Client: My target is a nuclear transport factor 2 family protein from Microbacteriaceae. The site is mostly helical and mixes greasy side chains with aspartates. How does a nanobody bury the first without stranding the charges of the second?

Target: MSNVDIVRAHYDASARGDLPGMVADFAPDIVWTECAGFPTAGTYIGPDAVIDGVFGPTAAEWDGFGVAIDQLVVDGDTVVGVGRYTATHRGTGKALDARTVHVWTVRDGRIAAFEQVADSRIAALAATP

Starting nanobody: EVQLQESGGGLVQAGGSLRLSCAASGSIAGFPFAGWYRQAPGKQREVVAVISRKGTALYVDSVKGRFTISRDNAKNTVYLQMNSLKPEDTAVYYCNVGKSFGPEDGEWGKGTLVTVSS

The predicted pose of the binder on its target:
Amino acid sequence: MSNVDIVRAHYDASARGDLPGMVADFAPDIVWTECAGFPTAGTYIGPDAVIDGVFGPTAAEWDGFGVAIDQLVVDGDTVVGVGRYTATHRGTGKALDARTVHVWTVRDGRIAAFEQVADSRIAALAATP
Amino acid sequence: EVQLQESGGGLVQAGGSLRLSCAASGSIAGFPFAGWYRQAPGKQREVVAVISRKGTALYVDSVKGRFTISRDNAKNTVYLQMNSLKPEDTAVYYCNVGKSFGPEDGEWGKGTLVTVSS
Repeated sequence: MSNVDIVRAHYDASARGDLPGMVADFAPDIVWTECAGFPTAGTYIGPDAVIDGVFGPTAAEWDGFGVAIDQLVVDGDTVVGVGRYTATHRGTGKALDARTVHVWTVRDGRIAAFEQVADSRIAALAATP
Repeated sequence: EVQLQESGGGLVQAGGSLRLSCAASGSIAGFPFAGWYRQAPGKQREVVAVISRKGTALYVDSVKGRFTISRDNAKNTVYLQMNSLKPEDTAVYYCNVGKSFGPEDGEWGKGTLVTVSS
């Protein structure tokens, strides 16, 4: 499997709600970073921390949370996904429609790191009454 | 090796509720995931809900707000509370526990039929 195929498999699993599939290729010590200003902002180490600190809270806070990737760019161990988030905030009813960039690091056939860059002002406004 | 047995299925009117149970023959505390899947007639098996060993739950969009998954590690049981049932929820429901973070590992039950009449 190529590095881009590994990242595509993660996105495919995410689109169908397949939690085991979403983390199947994570390194045990994956470093997952959610950007400042996003509700889940912070750094999470390991698949359990990502599930409990990112995937779960995101599903709980946002209705219909989706990631649409327009472009994948590969340079060695780095895979960059350019796309957008869409959702409705459950607490406010406001829409999220924000540009996002995902930076993946893939090593030895496993996802070693993830960094989210997103329009955090859009996310913050959607989450604010 | 853990054997799973689903129960609680049956015939229910649209808008009704059912609670599915999945009893395990041994400990499920060490399994990273437990989940409920369903297969409608002529369709492929699809995920409905999954829950991590710490209790973080994820749902397919079509059941969010209506279904609740839980796991009771002390009783080695996984539950699915199904409220506001719709005819499109009609399917055989299967319980699964995952042994690792890989998609190839897991134990499956034999299924329980849920029929939702309009």

Consultant: Generally, by fitting nonpolar side chains to the greasy parts and offering the acids hydrogen bonds or positive charge. Every structure and outcome here is a prediction, not a measurement. Numbering runs sequentially along each chain, without an antibody scheme. Each variant is compared with the template, the best design so far.

Client: What about phenylalanine 33 to leucine in CDR1, with phenylalanine 101 to tryptophan in CDR3?

Consultant: This variant ranks better and becomes the template. Phe101 rests on the target's Val23 and Pro47, and the larger indole also reaches Asp48 and Ile51. Leu33 only grazes target Pro20 and Ile51, which Phe33 covered. The broader ring at 101 is the likelier source of the gain, though the mutations come together.

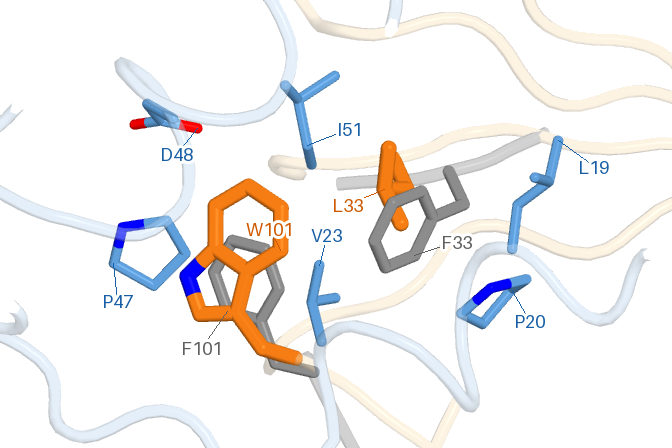
Phenylalanine 33 to leucine and phenylalanine 101 to tryptophan near target Pro20, Val23, Pro47 and Ile51, with old side chains gray, new ones orange and target residues blue. In every panel, a dashed line is a polar contact in that particular model; the text counts only contacts that most of the models share.

Client: And lysine 54 to histidine in CDR2, with tryptophan 101 to aspartate?

Consultant: It ranks far worse, with no reliable binding arrangement. In the template, Lys54 lies against target Asp52. Aspartate at 101 would put a charge on a greasy patch beside target Asp48, a plausible cause, although histidine may contribute.

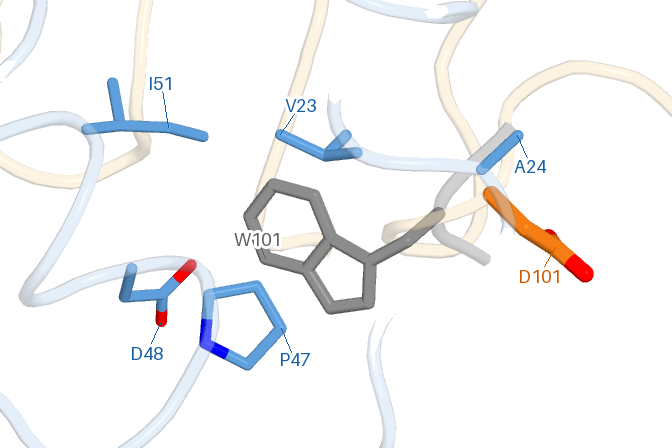
Tryptophan 101 to aspartate, with target Val23, Pro47, Asp48 and Ile51.

Client: What does serine 52 to leucine do alone?

Consultant: It is expected to reduce affinity sharply, and the model cannot place the nanobody with confidence. The binder's Ser52, in CDR2, hydrogen bonds to the target's Asp52. Leucine cannot, and probably crowds the carboxylate too.

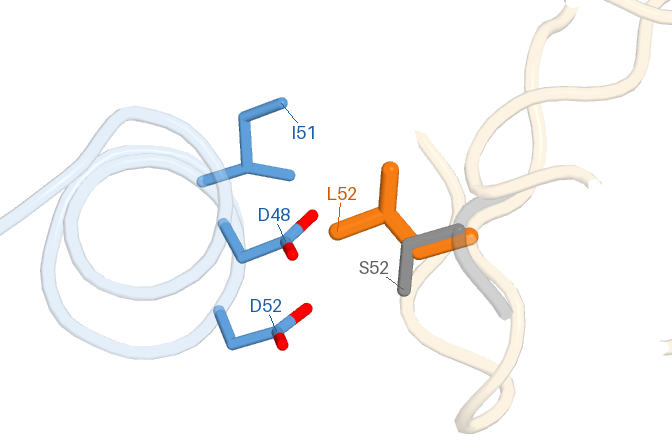
Serine 52 to leucine, laid onto the template's pose near target Asp48, Ile51 and Asp52.

Client: How about glycine 102 to tryptophan in CDR3?

Consultant: That ranks worse. Gly102 just brushes target Pro20, whereas tryptophan lies against Ala24, Asp25 and Arg110. The added contact does not explain the decline; perhaps the loop suffers from the bulk or from losing glycine's flexibility.

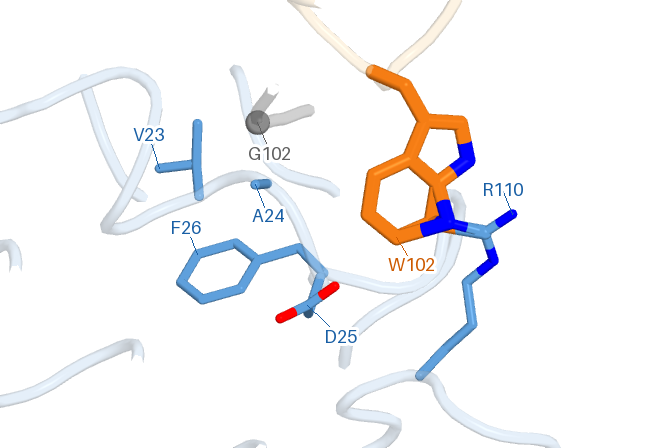
Glycine 102 to tryptophan, with the old binder laid onto the new pose near target Ala24, Asp25 and Arg110.

Client: Suppose we pair lysine 54 to phenylalanine with leucine 58 to valine, both in CDR2.

Consultant: We expect a much weaker binder, with no dependable pose. Phenylalanine would set a nonpolar ring by target Asp52, and valine may be too short to replace Leu58 against target Leu19 and Phe55. Either could be responsible.

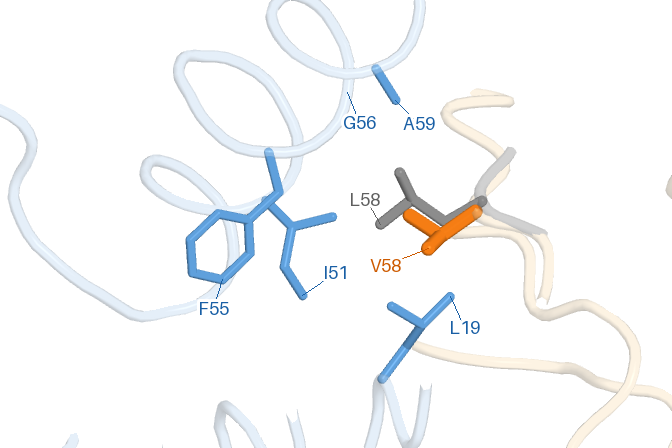
Leucine 58 to valine, laid onto the template's pose near target Leu19 and Phe55.

Client: And serine 52 to lysine with threonine 56 to phenylalanine?

Consultant: This ranks far worse, and its docking is uncertain. The binder's Ser52 and Thr56 both hydrogen bond to target Asp52, and Thr56 also touches Ile51. Lysine offers a complementary charge, but I suspect neither replacement fits where a short hydroxyl side chain does.

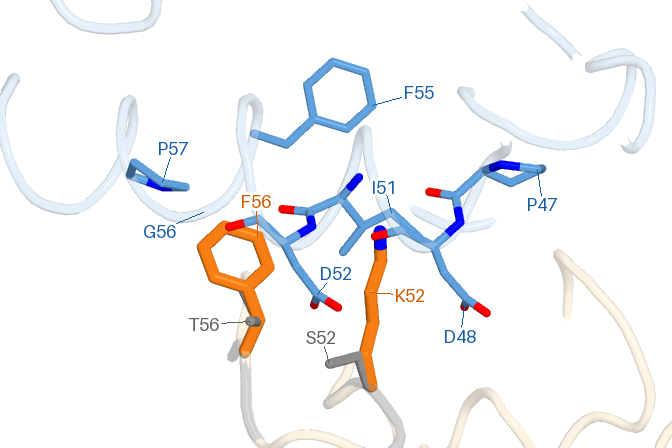
Serine 52 to lysine and threonine 56 to phenylalanine, laid onto the template's pose around target Ile51 and Asp52.

Client: What follows from leucine 58 to isoleucine, with glycine 98 to glutamine in CDR3?

Consultant: The pair is expected to enhance affinity and is carried forward. Ile58 keeps target Phe55 and trades Leu19 for Gly56, while Gln98 reaches target Pro20, where glycine had no steady contact. The binder's Leu33 picks up Leu19, and its framework Val47 and Lys64 engage target Gly17 and the Ala59 backbone, though Thr56 leaves Ile51. Earlier branching at 58 may suit this surface, but glutamine could share the credit.

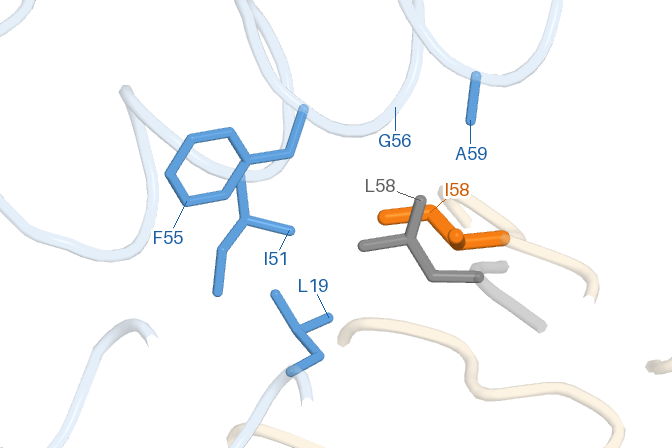
Leucine 58 to isoleucine, with target Leu19, Phe55, Gly56 and Ala59.

Client: What about lysine 54 to serine, with glutamate 104 to serine in CDR3?

Consultant: It ranks better, so both enter the template. Lys54 merely leaned on target Asp52, whereas Ser54 hydrogen bonds to it. Position 104 has no steady contact before or after. The new bond is the visible explanation, although removing a negative charge may also help against an acidic site.

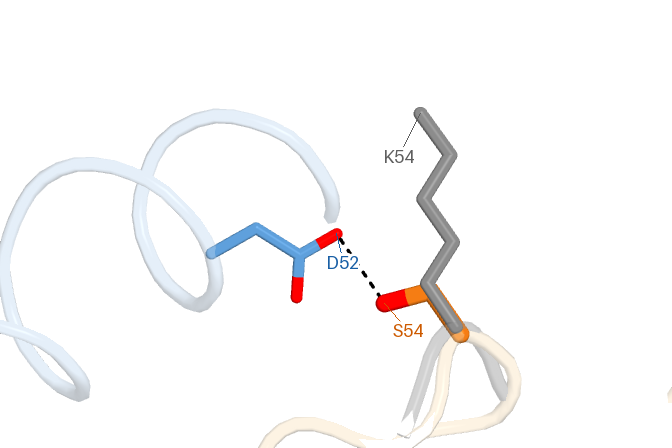
Lysine 54 to serine, beside target Asp52.

Client: And isoleucine 58 to methionine with tryptophan 101 to glutamine?

Consultant: A far weaker binder is expected, and no trustworthy pose emerges. Ile58 lies on target Phe55, Gly56 and Ala59, while Trp101 spans Val23, Pro47, Asp48 and Ile51. Both give way to flexible side chains, one polar, which probably cover those surfaces poorly.

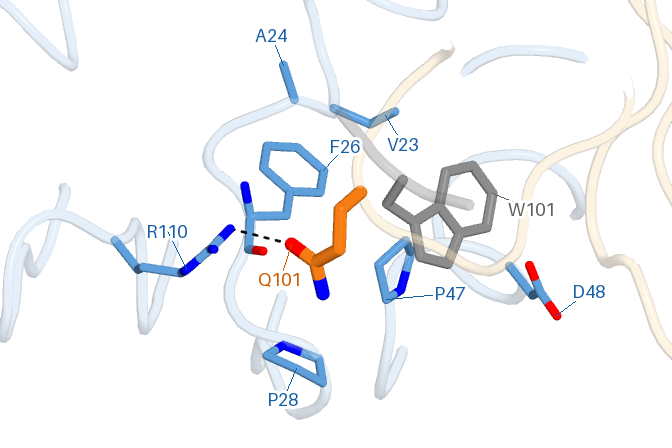
Tryptophan 101 to glutamine, with target Val23, Ala24, Pro47 and Asp48.

Client: How does serine 54 to asparagine fare with tryptophan 101 to valine?

Consultant: It ranks far worse. Asn54 preserves the hydrogen bond to target Asp52, but Val101 keeps only Val23 and Pro47, losing Asp48 and Ile51. The binder's Lys64 also loses a salt bridge to target Asp63. The shrinkage at 101 looks the likelier cause, suggesting that being hydrophobic is not enough there.

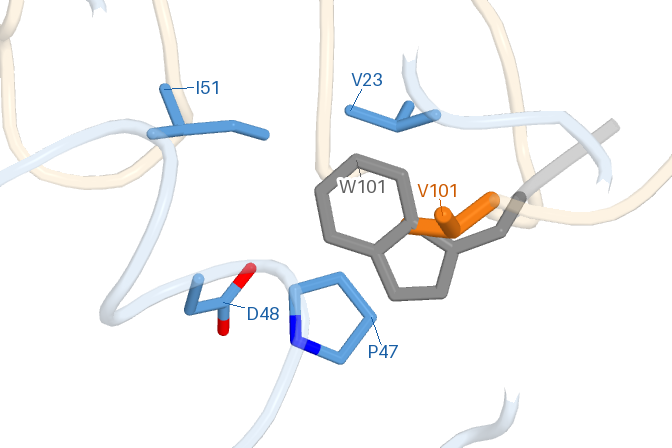
Tryptophan 101 to valine, with target Val23, Pro47, Asp48 and Ile51.

Client: Consider arginine 53 to asparagine in CDR2, with tryptophan 101 to phenylalanine.

Consultant: That is expected to reduce affinity. Phe101 touches the same target residues as tryptophan, but Asn53 makes no steady contact in place of arginine's salt bridge to target Asp48. The binder's Lys64 also lets go of target Trp62 and Asp63. The lost charge pairing probably matters, and the smaller ring may too.

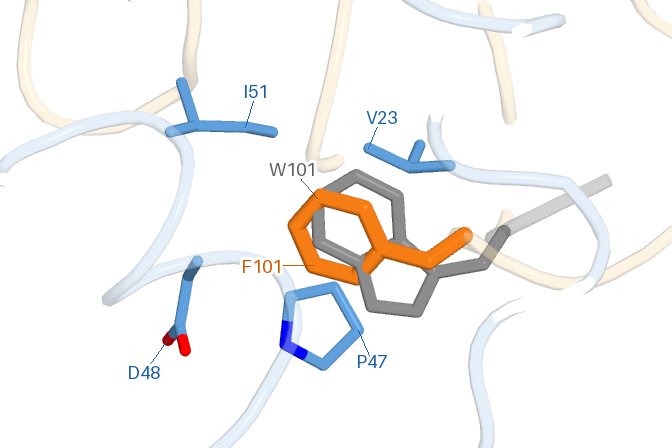
Tryptophan 101 to phenylalanine, with target Val23, Pro47, Asp48 and Ile51.

Client: What about threonine 56 to leucine by itself?

Consultant: The variant ranks far worse and has no credible pose. Thr56 sits against target Asp52 and hydrogen bonds to it. As at the binder's position 52, exchanging a hydroxyl for a larger hydrocarbon appears to be poorly tolerated.

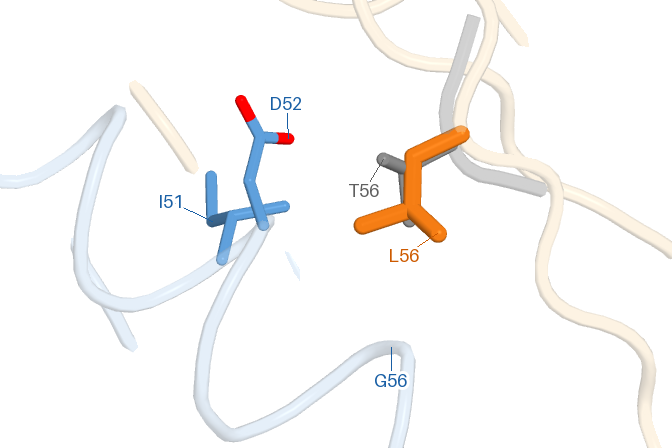
Threonine 56 to leucine, laid onto the template's pose near target Ile51, Asp52 and Gly56.

Client: And arginine 53 to phenylalanine with glycine 102 to serine?

Consultant: It is expected to be a weaker binder. Phe53 touches target Asp48 but cannot form the salt bridge, and position 102 has no steady contact either way. Other contacts shift, with target Leu19 passing from the binder's Leu33 to Ile58. Both variants lacking Arg53 rank lower, which points to the salt bridge without isolating it.

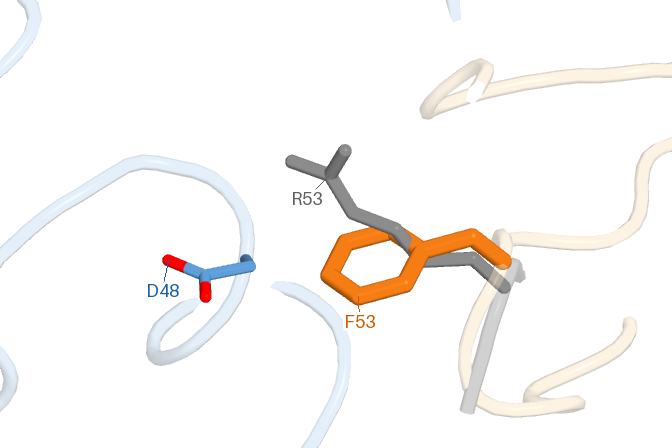
Arginine 53 to phenylalanine, beside target Asp48.

Client: What happens with leucine 33 to valine and isoleucine 58 to leucine?

Consultant: The ranking is far worse. Val33 still meets target Leu19 and Pro20. Leu58 keeps Phe55 but moves from the target's Gly56 and Ala59 to Leu19, and the binder's Asp61 and Lys64 lose hydrogen bonds to the target backbone. Leucine may seat this edge of the nanobody differently.

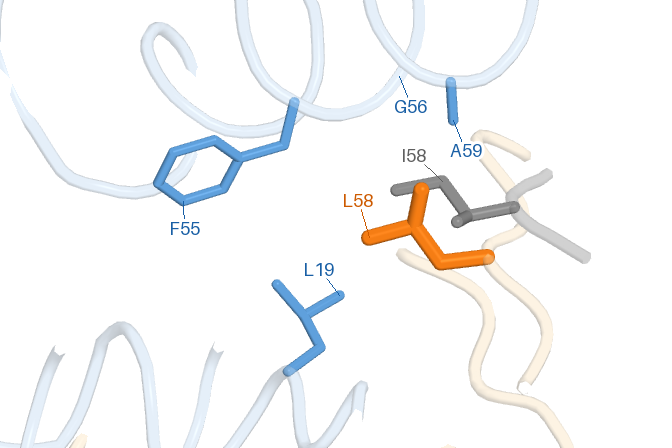
Isoleucine 58 to leucine, with target Leu19, Phe55, Gly56 and Ala59.

Client: And serine 54 to lysine with isoleucine 58 to leucine?

Consultant: This is expected to reduce affinity greatly. Lys54 touches target Asp52 without serine's hydrogen bond. Leu58 makes the same shift toward target Leu19, and framework bonds to the target backbone again disappear. The repetition favors isoleucine, though each variant carries another mutation.

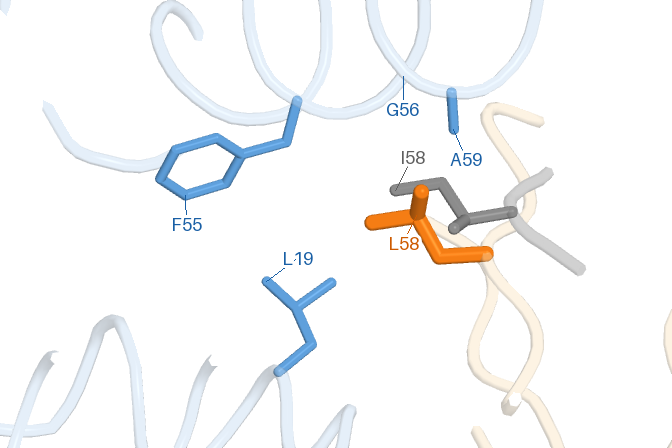
Isoleucine 58 to leucine in the Lys54 variant, with target Leu19, Phe55, Gly56 and Ala59.

Client: What about valine 50 to serine in CDR2?

Consultant: It is expected to be a stronger binder and becomes the template. Serine touches target Leu19 just as valine did, but its neighbors rearrange. The binder's Ile58 gains Leu19 and releases target Gly56, Thr56 regains Ile51, and Val47 moves from target Gly17 to Asp18. No new hydrogen bond from Ser50 appears, so the smaller side chain may simply let the others settle.

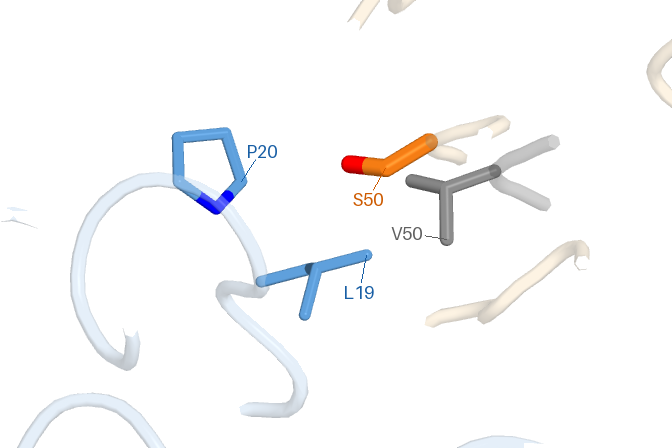
Valine 50 to serine, with target Leu19 and Pro20.

Client: And threonine 56 to asparagine with tryptophan 101 to isoleucine?

Consultant: That ranks far worse, leaving the pose unresolved. In this template, Trp101 hydrogen bonds to target Asp48 as well as covering its patch. Isoleucine offers neither that donor nor the breadth, and asparagine may not reproduce Thr56's fit against target Ile51 and Asp52.

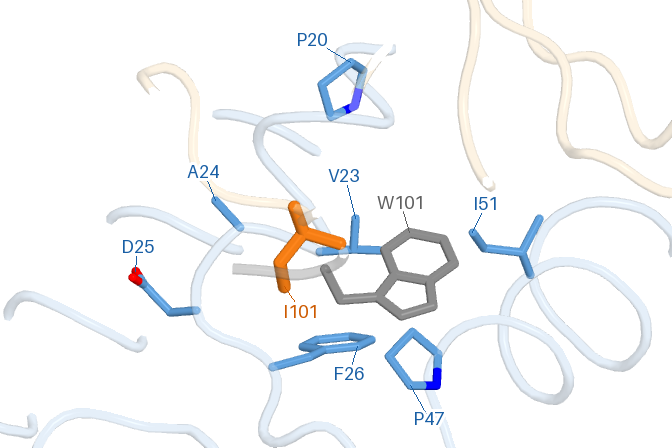
Tryptophan 101 to isoleucine, laid onto the template's pose near target Val23, Pro47 and Ile51.

Client: How about threonine 56 to serine with glycine 102 to leucine?

Consultant: It ranks about the same, so the template stays. Ser56 keeps the hydrogen bond to target Asp52 but loses Ile51. Leu102 skims target Arg110 where glycine skimmed Ala24, which the binder's Pro103 now touches. The hydroxyl at 56 seems to matter more than the methyl, unless the mutations offset each other.

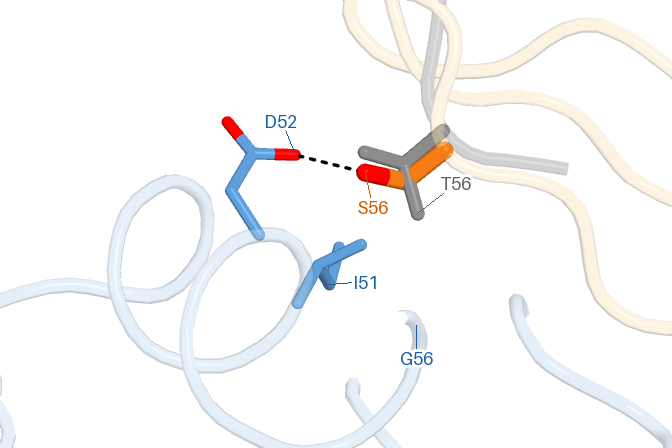
Threonine 56 to serine, with target Ile51, Asp52 and Gly56.

Client: Which design comes out best overall?

Consultant: The template carrying Leu33, Ser50, Ser54, Ile58, Gln98, Trp101 and Ser104. It ranks far better than the start, and its predicted interface is confident.

Final nanobody: EVQLQESGGGLVQAGGSLRLSCAASGSIAGFPLAGWYRQAPGKQREVVASISRSGTAIYVDSVKGRFTISRDNAKNTVYLQMNSLKPEDTAVYYCNVQKSWGPSDGEWGKGTLVTVSS

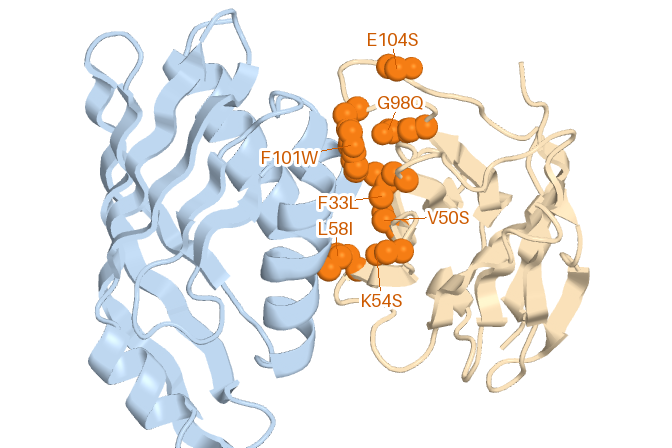
The final complex, with the target pale blue, the binder pale orange and side chains that differ from the start as orange spheres.

Client: So what does this target want from a binder?

Consultant: The predictions favor small hydroxyl side chains at binder positions 52, 54 and 56, all hydrogen bonding to target Asp52, and arginine at 53 to pair with Asp48. At 101 they favor tryptophan, which covers target Val23, Pro47 and Ile51 while bonding to Asp48. Around target Leu19, Pro20 and Phe55, they favor leucine at 33, isoleucine at 58 and a small serine at 50. Only Ser50 is an isolated gain; the other improvements come in pairs.

They argue against bulky replacements at 52 or 56, smaller nonaromatic residues at 101, losing the charge at 53, and tryptophan at 102.